Designing a minibinder against an Acinetobacter antitoxin domain

The surface covered by the binder was a largely hydrophobic patch of helices, rich in leucine and aromatic side chains, bordered by a short, more polar loop. It belonged to an antitoxin Xre/MbcA/ParS toxin-binding domain-containing protein from Acinetobacter. All structures and binding outcomes described here were computed, and none was confirmed by experiment.

Target sequence: MDRSVILAKAVLKTGAILGIELDQLARVLGVDYTTILQLTALNPDSKQGEHAIILIRIFRLLYELNGGDMQWIRLYMNSPNHSTGGIPLQQIQQEIGLIKVLESLERISPK

Starting binder, 92 residues: SAEEELERALRELREEYREAKNEADPEDREMMKKAGGLLFFIEHVVPNEAPLRFARGFIRVLEGGPPKYRRLKEAGEEFAEALERYLEARRQ

Folding the sequences together gives this model.
């Protein structure tokens, strides 16, 4: 399967799992709403692809942190956060916030 | 103050978790991972209703476990009580 198709499927699944609405996911990726509705491929080397990779990594770090309990992951994403300086779900919709959330999780991830 | 009490309760909870994790039996690894994840969320979220939900989840995870983790569960309960007092003080 092509890398671009794999990435598109993965980020759409990640968004659905995290309870991210499609308009919010469009803002995370930096695409317009009509693009997200018809997303079948996403170039991993594009800016949008880089954002998708970051979002998937954020999810994987949260999943590994607490044994895969989505109730707590979703609550975390929706709660004001000292380490990131905002609400992670809102922050990831802008590039600076997306990076801040990833960095917060990477700093604290256990080996 | 209520804030100072909350900070102290959090420090004690962190220390009890560290000690319990270092001494944890292998069969309790999943329980300890779940508790550790909830503690991470407690530590990083602004003190409001969400950390209280995380703390209650932490306590429930340990209620299902063996008695050797009783001190850790009690530290979680003390944190939850300190957080409740902190939140009540803010409503004043």
């Amino acid at each position: 399967m092509d890398r671009s198709v794999i990435l598109a499927k993965a980020v759409l699944k990640t968004g659905a799992i995290l309870g991210i609405e499609l308009d919010q996911l469009a803002r995370v990726l930096g695409v317009d709403y009509t693009t997200i509705l018809q997303l079948t491929a996403l170039n991993p080397d594009s800016k949008q692809g880089e954002h998708a990779i970051i979002l998937i990594r954020i999810f994987r770090l949260l999943y590994e942190l607490n044994g895969g309990d989505m109730q707590w992951i979703r609550l975390y994403m929706n709660s004001p956060n000292h380490s990131t300086g905002g609400i992670p779900l809102q922050q990831i919709q802008q590039e600076i916030g997306l990076i801040k959330v990833l960095e917060s999780l990477e700093r604290i991830s256990p080996k | 103050s209520a804030e100072e009490e909350l900070e102290r309760a959090l420090r004690e909870l962190r220390e009890e978790y560290r000690e319990a994790k270092n001494e944890a039996d292998p069969e309790d690894r999943e329980m300890m991972k779940k508790a550790g994840g909830l503690l991470f969320f407690i530590e990083h979220v602004v003190p409001n209703e969400a950390p209280l939900r995380f703390a209650r989840g932490f306590i429930r995870v340990l209620e299902g476990g063996p008695p050797k983790y009783r001190r850790l569960k009690e530290a979680g309960e003390e944190f939850a009580e300190a957080l409740e007092r902190y939140l009540e003080a803010r409503r004043q």

In the starting model, the binder's second helix lay across target Leu62, Glu64, Leu65, Asn66, Trp72, Tyr76, Leu105 and Ile108. The end of that helix and the following loop ran alongside the target loop from Ser79 to Ser83, while the third helix met target Trp72, Leu75 and Tyr76. Each trial mutated the best binder so far, called the parent, and was compared with it.

Trial 1 combined F40W and F41W in the second helix, and predicted affinity was far lower. In the parent, Phe40 lay against target Leu65, Tyr76, Leu105 and Ile108, and Phe41 against target Leu62, Leu65, Asn66, Trp72 and Tyr76. The variant could not be placed reliably on the target. Tryptophan is aromatic but bulkier than phenylalanine, so one or both rings may have outgrown the available space.

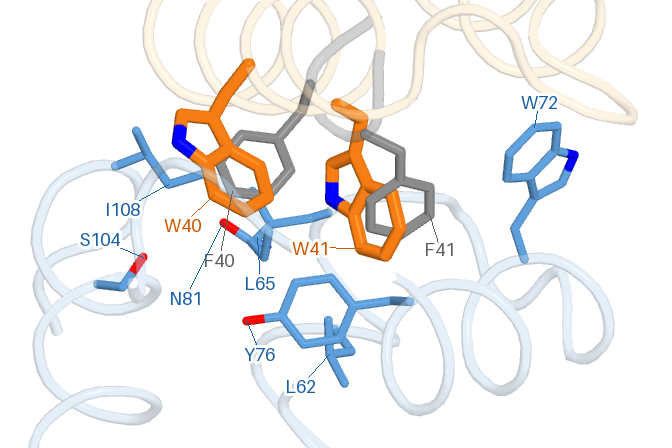
F40W and F41W near target Leu65, Trp72 and Tyr76, with old side chains in gray, new ones in orange and target residues in blue. Dashes in these pictures mark polar contacts in a single prediction; the discussion ignores those that don't recur across predictions.

Trial 2 introduced H44R at the end of the second helix. The variant was predicted to bind more tightly and became the parent. Like histidine, arginine made a backbone-to-backbone hydrogen bond with target His82 and touched target Ser83 and Ile108. The hydrogen bond to Ser83 disappeared, but binder Val45 gained contact with target Tyr76. The long, flexible arginine may have let this segment settle more closely against the hydrophobic patch.

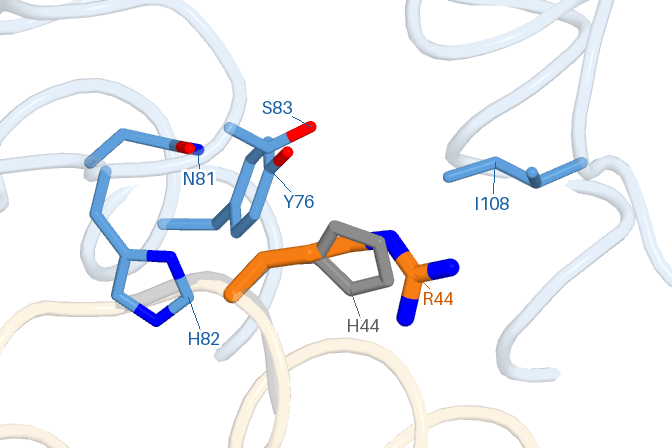
H44R beside target Tyr76, His82, Ser83 and Ile108.

In trial 3, K33I and L38I together gave much weaker predicted binding. Binder Lys33 had touched target Glu64 and hydrogen-bonded to its backbone, while binder Leu38 had rested on target Trp72. The variant's position was uncertain. Isoleucine lacks lysine's hydrogen-bonding amino group, and it branches closer to the backbone than leucine does, so either mutation could have been responsible.

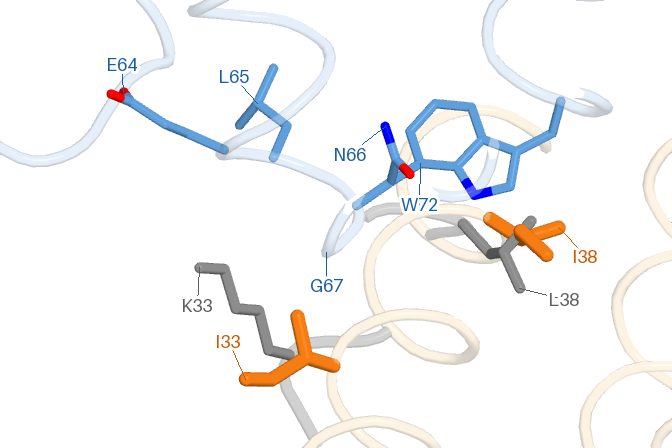
K33I and L38I with target Glu64, Leu65 and Trp72.

Trial 4 made G57A in the third helix, and this design was predicted to bind far worse. Binder Gly57 had only grazed target Trp72, whereas alanine made fuller contact with the ring. A methyl group against an aromatic surface is ordinarily favorable, and the contacts did not explain the loss.

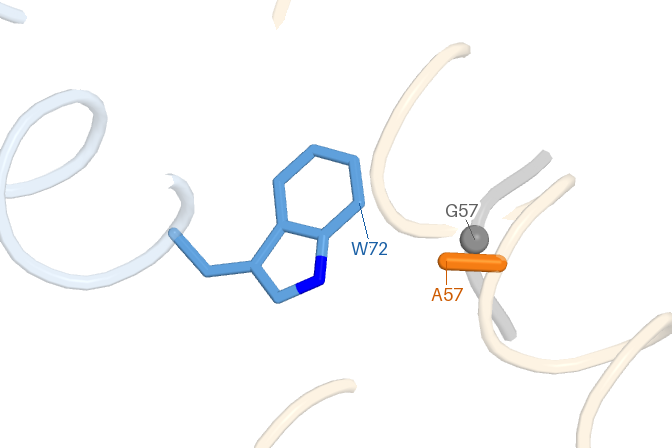
G57A next to target Trp72.

With L38R in trial 5, predicted affinity was again far lower. The parent's leucine had offered target Trp72 a compact nonpolar surface, and the arginine variant had no dependable binding pose. Although arginine can stack against tryptophan, its length and charge apparently suited this site poorly.

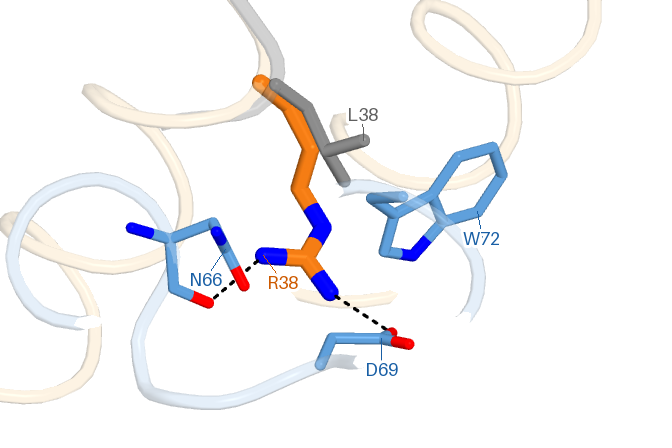
L38R near target Asn66, Asp69 and Trp72.

Trial 6 paired K33Y with R44Y, and the variant was predicted to bind much more weakly. Binder Lys33 had bonded to the backbone of target Glu64, and binder Arg44 had lain along target His82, Ser83 and Ile108. The new complex could not be modelled with confidence. Both mutations exchanged a flexible, positive side chain for a rigid ring, and their effects could not be separated.

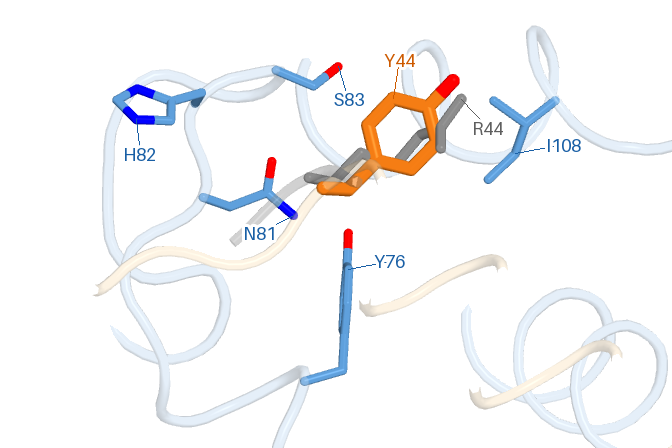
R44Y near target His82, Ser83 and Ile108.

Trial 7 tested G37L in the second helix, which lowered predicted affinity sharply. Binder Gly37 had made only glancing contact with target Leu65 and Asn66, and the leucine variant found no reliable placement. Light contact at a glycine need not signal an empty pocket. The helix may have passed so close to the target that a large side chain had nowhere to go.

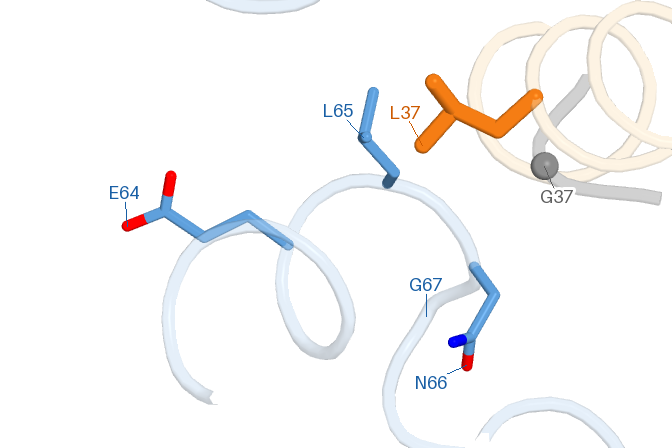
G37L facing target Leu65 and Asn66.

A50L, in trial 8, was predicted to bind far worse than the parent. Binder Ala50, early in the third helix, had sat against target Leu75. With leucine there, the binding arrangement became uncertain. Since both side chains are nonpolar, the likely difficulty was size, with the larger one holding the helix away from the target.

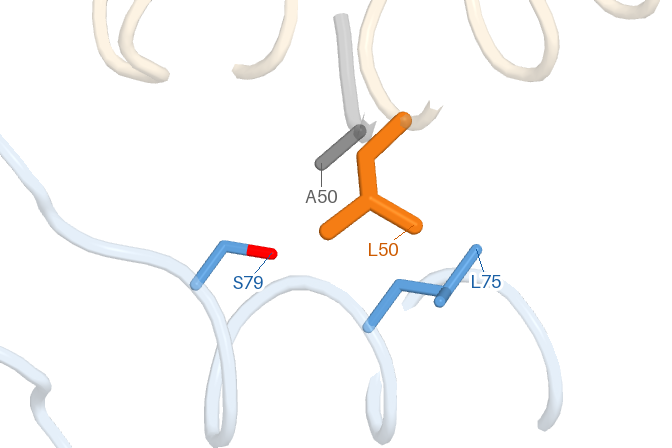
A50L beside target Leu75 and Ser79.

Trial 9 combined G37A and L38F, and predicted binding was much weaker. These neighboring binder positions had faced target Leu65 and Asn66 and target Trp72, respectively, but the variant gave no trustworthy pose. Added bulk may have crowded this stretch of helix. The trial did not establish whether alanine alone could fit at position 37.

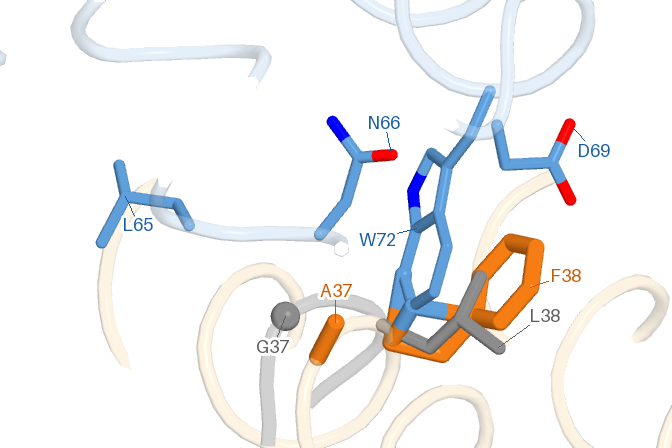
G37A and L38F near target Leu65, Asn66 and Trp72.

Trial 10 introduced V46E and G65A, both in binder loops. Predicted affinity was higher, and both were carried forward in the new parent. Glu46 preserved valine's backbone-to-backbone hydrogen bond with target Pro80 and its contacts with target Pro80 and His82. Binder position 65 had no persistent target contact before or after. Glutamate may have suited the polar rim, or alanine may have stiffened its loop, but the unchanged contacts could not decide between these ideas.

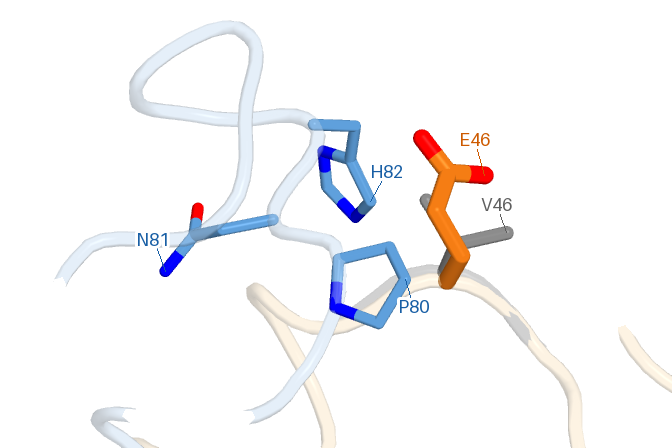
V46E alongside target Pro80, Asn81 and His82.

Trial 11 made G57A and R60E in the third helix, and predicted affinity was essentially unchanged, so the parent was retained. Binder Ala57 again turned a light touch on target Trp72 into fuller contact. Binder position 60 made no lasting target contact with either charge. This result left open whether both mutations were neutral or one offset the other.

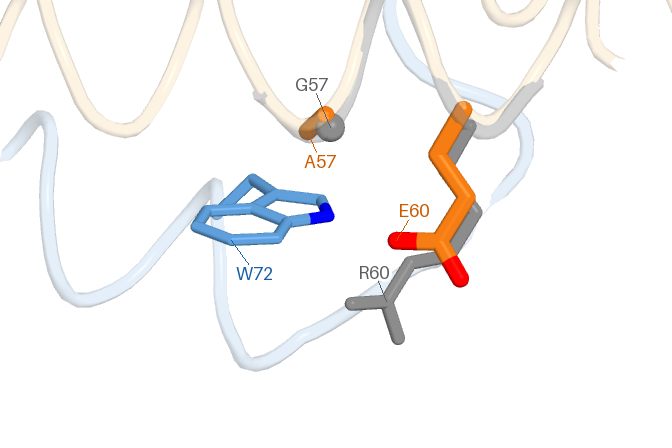
G57A and R60E, with target Trp72.

Trial 12 tested G57A alone, and the variant was predicted to bind about as well as the parent, which again stayed in place. Alanine rested on target Trp72 without evident benefit, which also suggested that R60E had mattered little. The same mutation had been very costly in trial 4, before V46E and G65A were present. Its effect therefore seemed to depend on the surrounding sequence, for reasons the contacts did not reveal.

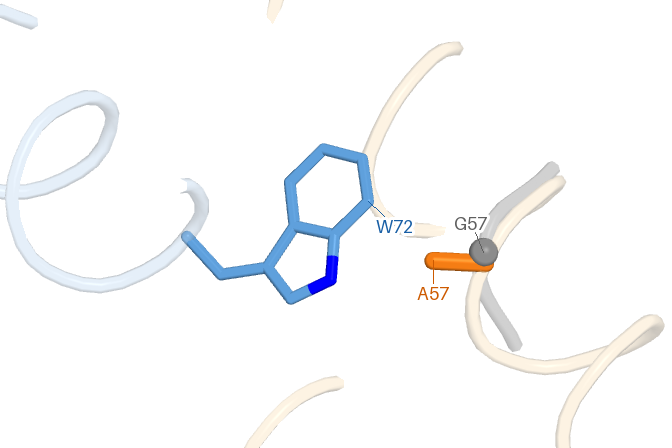
G57A beside target Trp72.

In trial 13, F40G and F54M produced a large fall in predicted affinity. Binder Phe40 had covered target Leu65, Leu105 and Ile108, and binder Phe54 had met target Trp72, Leu75 and Tyr76. The variant could not be positioned with confidence. Glycine removed a whole side chain and could have loosened the second helix, while methionine replaced a flat ring with a flexible chain. Either might have weakened the hydrophobic center of the interface.

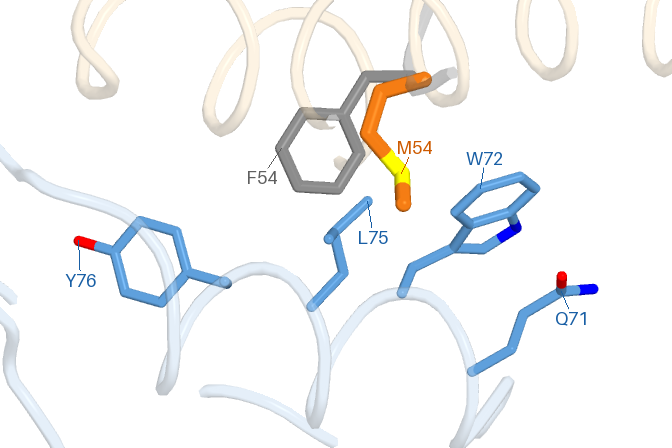
F54M, overlaid on the parent's pose, near target Trp72, Leu75 and Tyr76.

Trial 14 brought G37L and A50L together, and the design was predicted to bind far more weakly. The parent's small residues had faced target Leu65 and Asn66 from the second helix and target Leu75 from the third. No dependable pose emerged with the leucines. Each had been costly alone on an earlier parent, consistent with limited room at both sites.

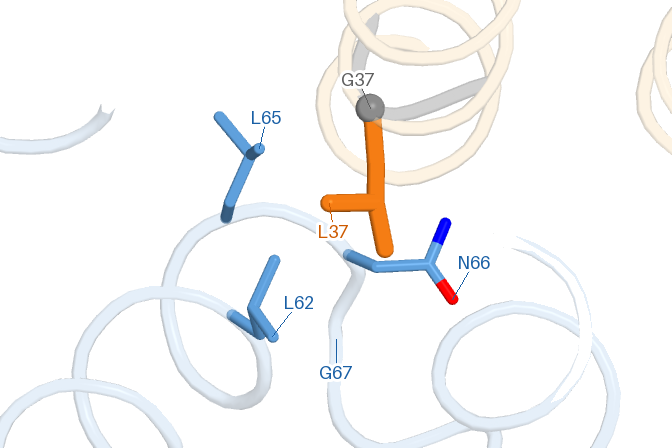
G37L, overlaid on the parent's pose, near target Leu62, Leu65 and Asn66.

Trial 15 paired E7R with F40L. Predicted affinity was lower, though the drop was less severe than in the preceding trial. Binder position 7, in the first helix, had no stable target contact in either form. Where binder Phe40 had pressed against target Leu65, Leu105 and Ile108, leucine only brushed Leu65 and Ile108. Thinner hydrophobic coverage was the more plausible cause, although the charge reversal could have contributed.

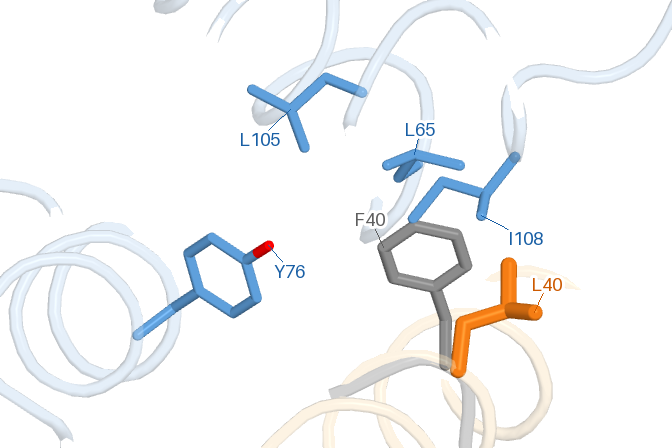
F40L with target Leu65, Tyr76, Leu105 and Ile108.

Trial 16 changed adjacent loop residues with V45I and E46L, and the variant was predicted to bind much worse. Binder Val45 had touched target Tyr76 and Ser79, while binder Glu46 had bonded to the backbone of target Pro80 and lain against Pro80 and His82. The variant's placement was unreliable. Nonpolar character at position 46 was an incomplete explanation, since valine had been accommodated there. The size or shape of either new side chain may have disturbed the fit between the loops.

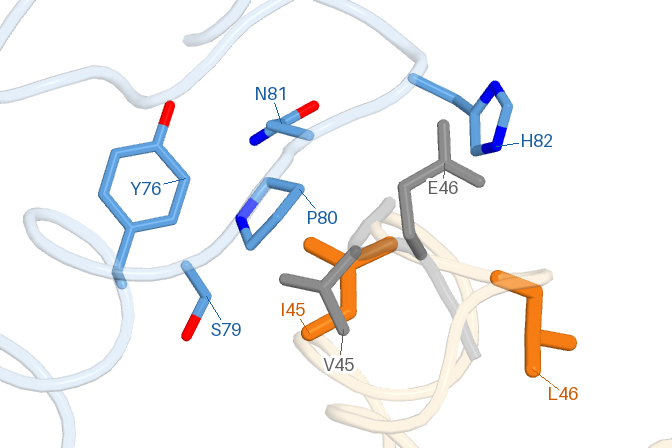
V45I and E46L along target Tyr76, Ser79, Pro80 and His82.

F41Q, in trial 17, made predicted affinity far lower. Binder Phe41 had nestled among target Leu62, Asn66, Trp72 and Tyr76, and the glutamine variant had no well-defined position on the target. A polar amide probably could not replace a phenyl ring in these mostly nonpolar surroundings. As a single mutation, this gave direct support for the importance of Phe41.

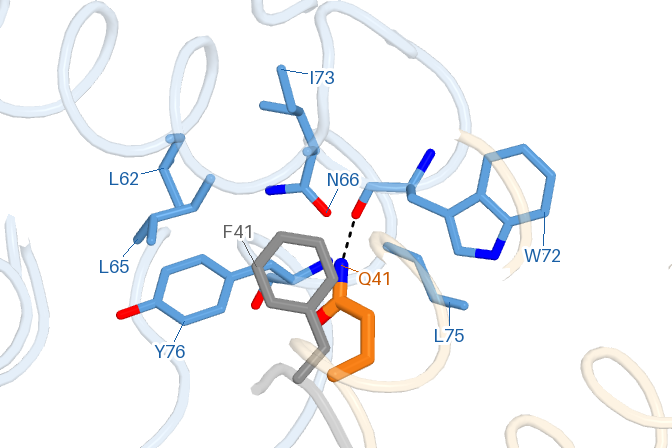
F41Q among target Leu62, Asn66, Trp72 and Tyr76.

Trial 18 combined L38A and F40Y, and predicted binding was much weaker. Binder Leu38 had covered target Trp72, and binder Phe40 had reached target Leu65, Leu105 and Ile108. The resulting complex was too uncertain to interpret in detail. Alanine may have left the tryptophan poorly covered, or tyrosine may have pushed a hydroxyl group into a hydrophobic site.

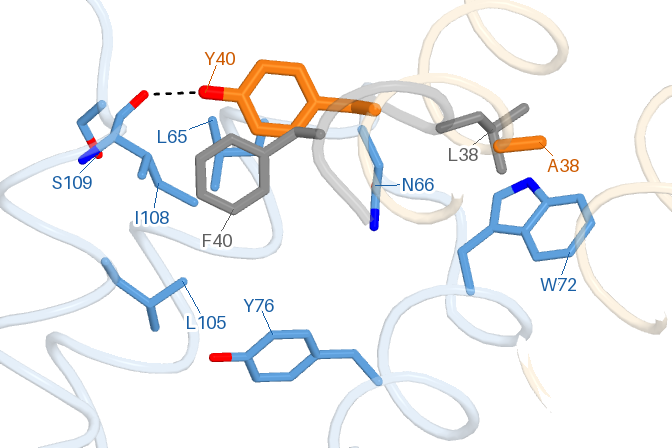
L38A and F40Y near target Leu65, Trp72, Leu105 and Ile108.

Trial 19 introduced K21E in the first helix and N48G in the loop before the third. The variant was predicted to bind better and became the parent. Binder position 21 had no sustained target contact before or after, and Gly48 lost asparagine's faint contact with target Pro80. Nearby, however, binder Glu46 gained contact with target Asn81. Glycine may have allowed the loop to turn more comfortably, but neither mutation was tested alone.

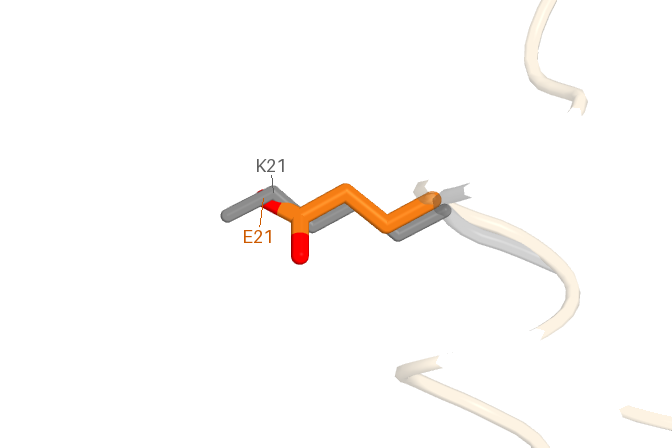
K21E, with no target residue close enough to be drawn.

The design from trial 19 was the best overall. It carried K21E, H44R, V46E, N48G and G65A, had a confidently modelled interface, and was predicted to bind far more tightly than the starting binder.

Final binder: SAEEELERALRELREEYREAENEADPEDREMMKKAGGLLFFIERVEPGEAPLRFARGFIRVLEGAPPKYRRLKEAGEEFAEALERYLEARRQ

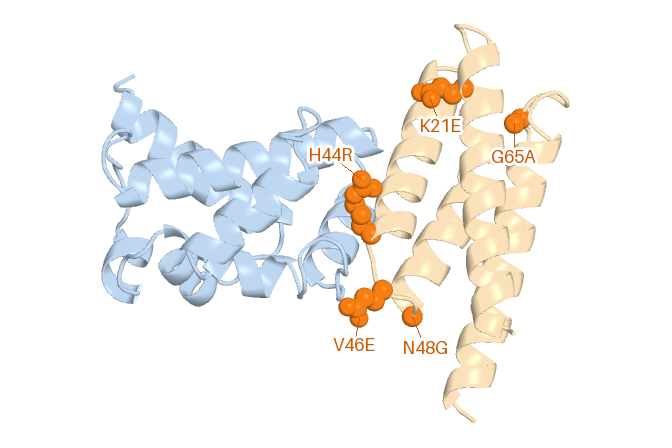
The whole final complex, with the target in pale blue, the binder in pale orange and side chains that differ from the start as orange spheres.

For this target, the predictions favored a closely fitted hydrophobic center. On the binder, this meant Phe41 against target Leu62, Trp72 and Tyr76, Phe40 against target Leu65 and Leu105, and Leu38 on target Trp72. Binder Phe54 and Val45 extended the nonpolar surface around target Tyr76, and Lys33 bonded to the backbone of target Glu64. Single mutations supported keeping Phe41 and Leu38, whereas positions 33, 40, 45 and 54 were changed only in pairs. Small residues, Gly37 and Ala50, were preferred where the binder's helices approached the target.

Along the target loop, the predictions favored Arg44 and Glu46 on the binder, with their backbones hydrogen-bonded to target His82 and Pro80, respectively. The best model also included a hydrogen bond from the backbone of binder Glu43 to target His82. Only Arg44 was shown to help by itself, since Glu46 and Gly48 each arrived with a mutation away from the interface. The predictions argued against leucine at binder positions 37 and 50, polar or charged replacements at 38 and 41, and enlarging both central phenylalanines, and they offered no gain from alanine at 57. Every predicted improvement left the hydrophobic center intact and included a change in the segment facing the target's loop.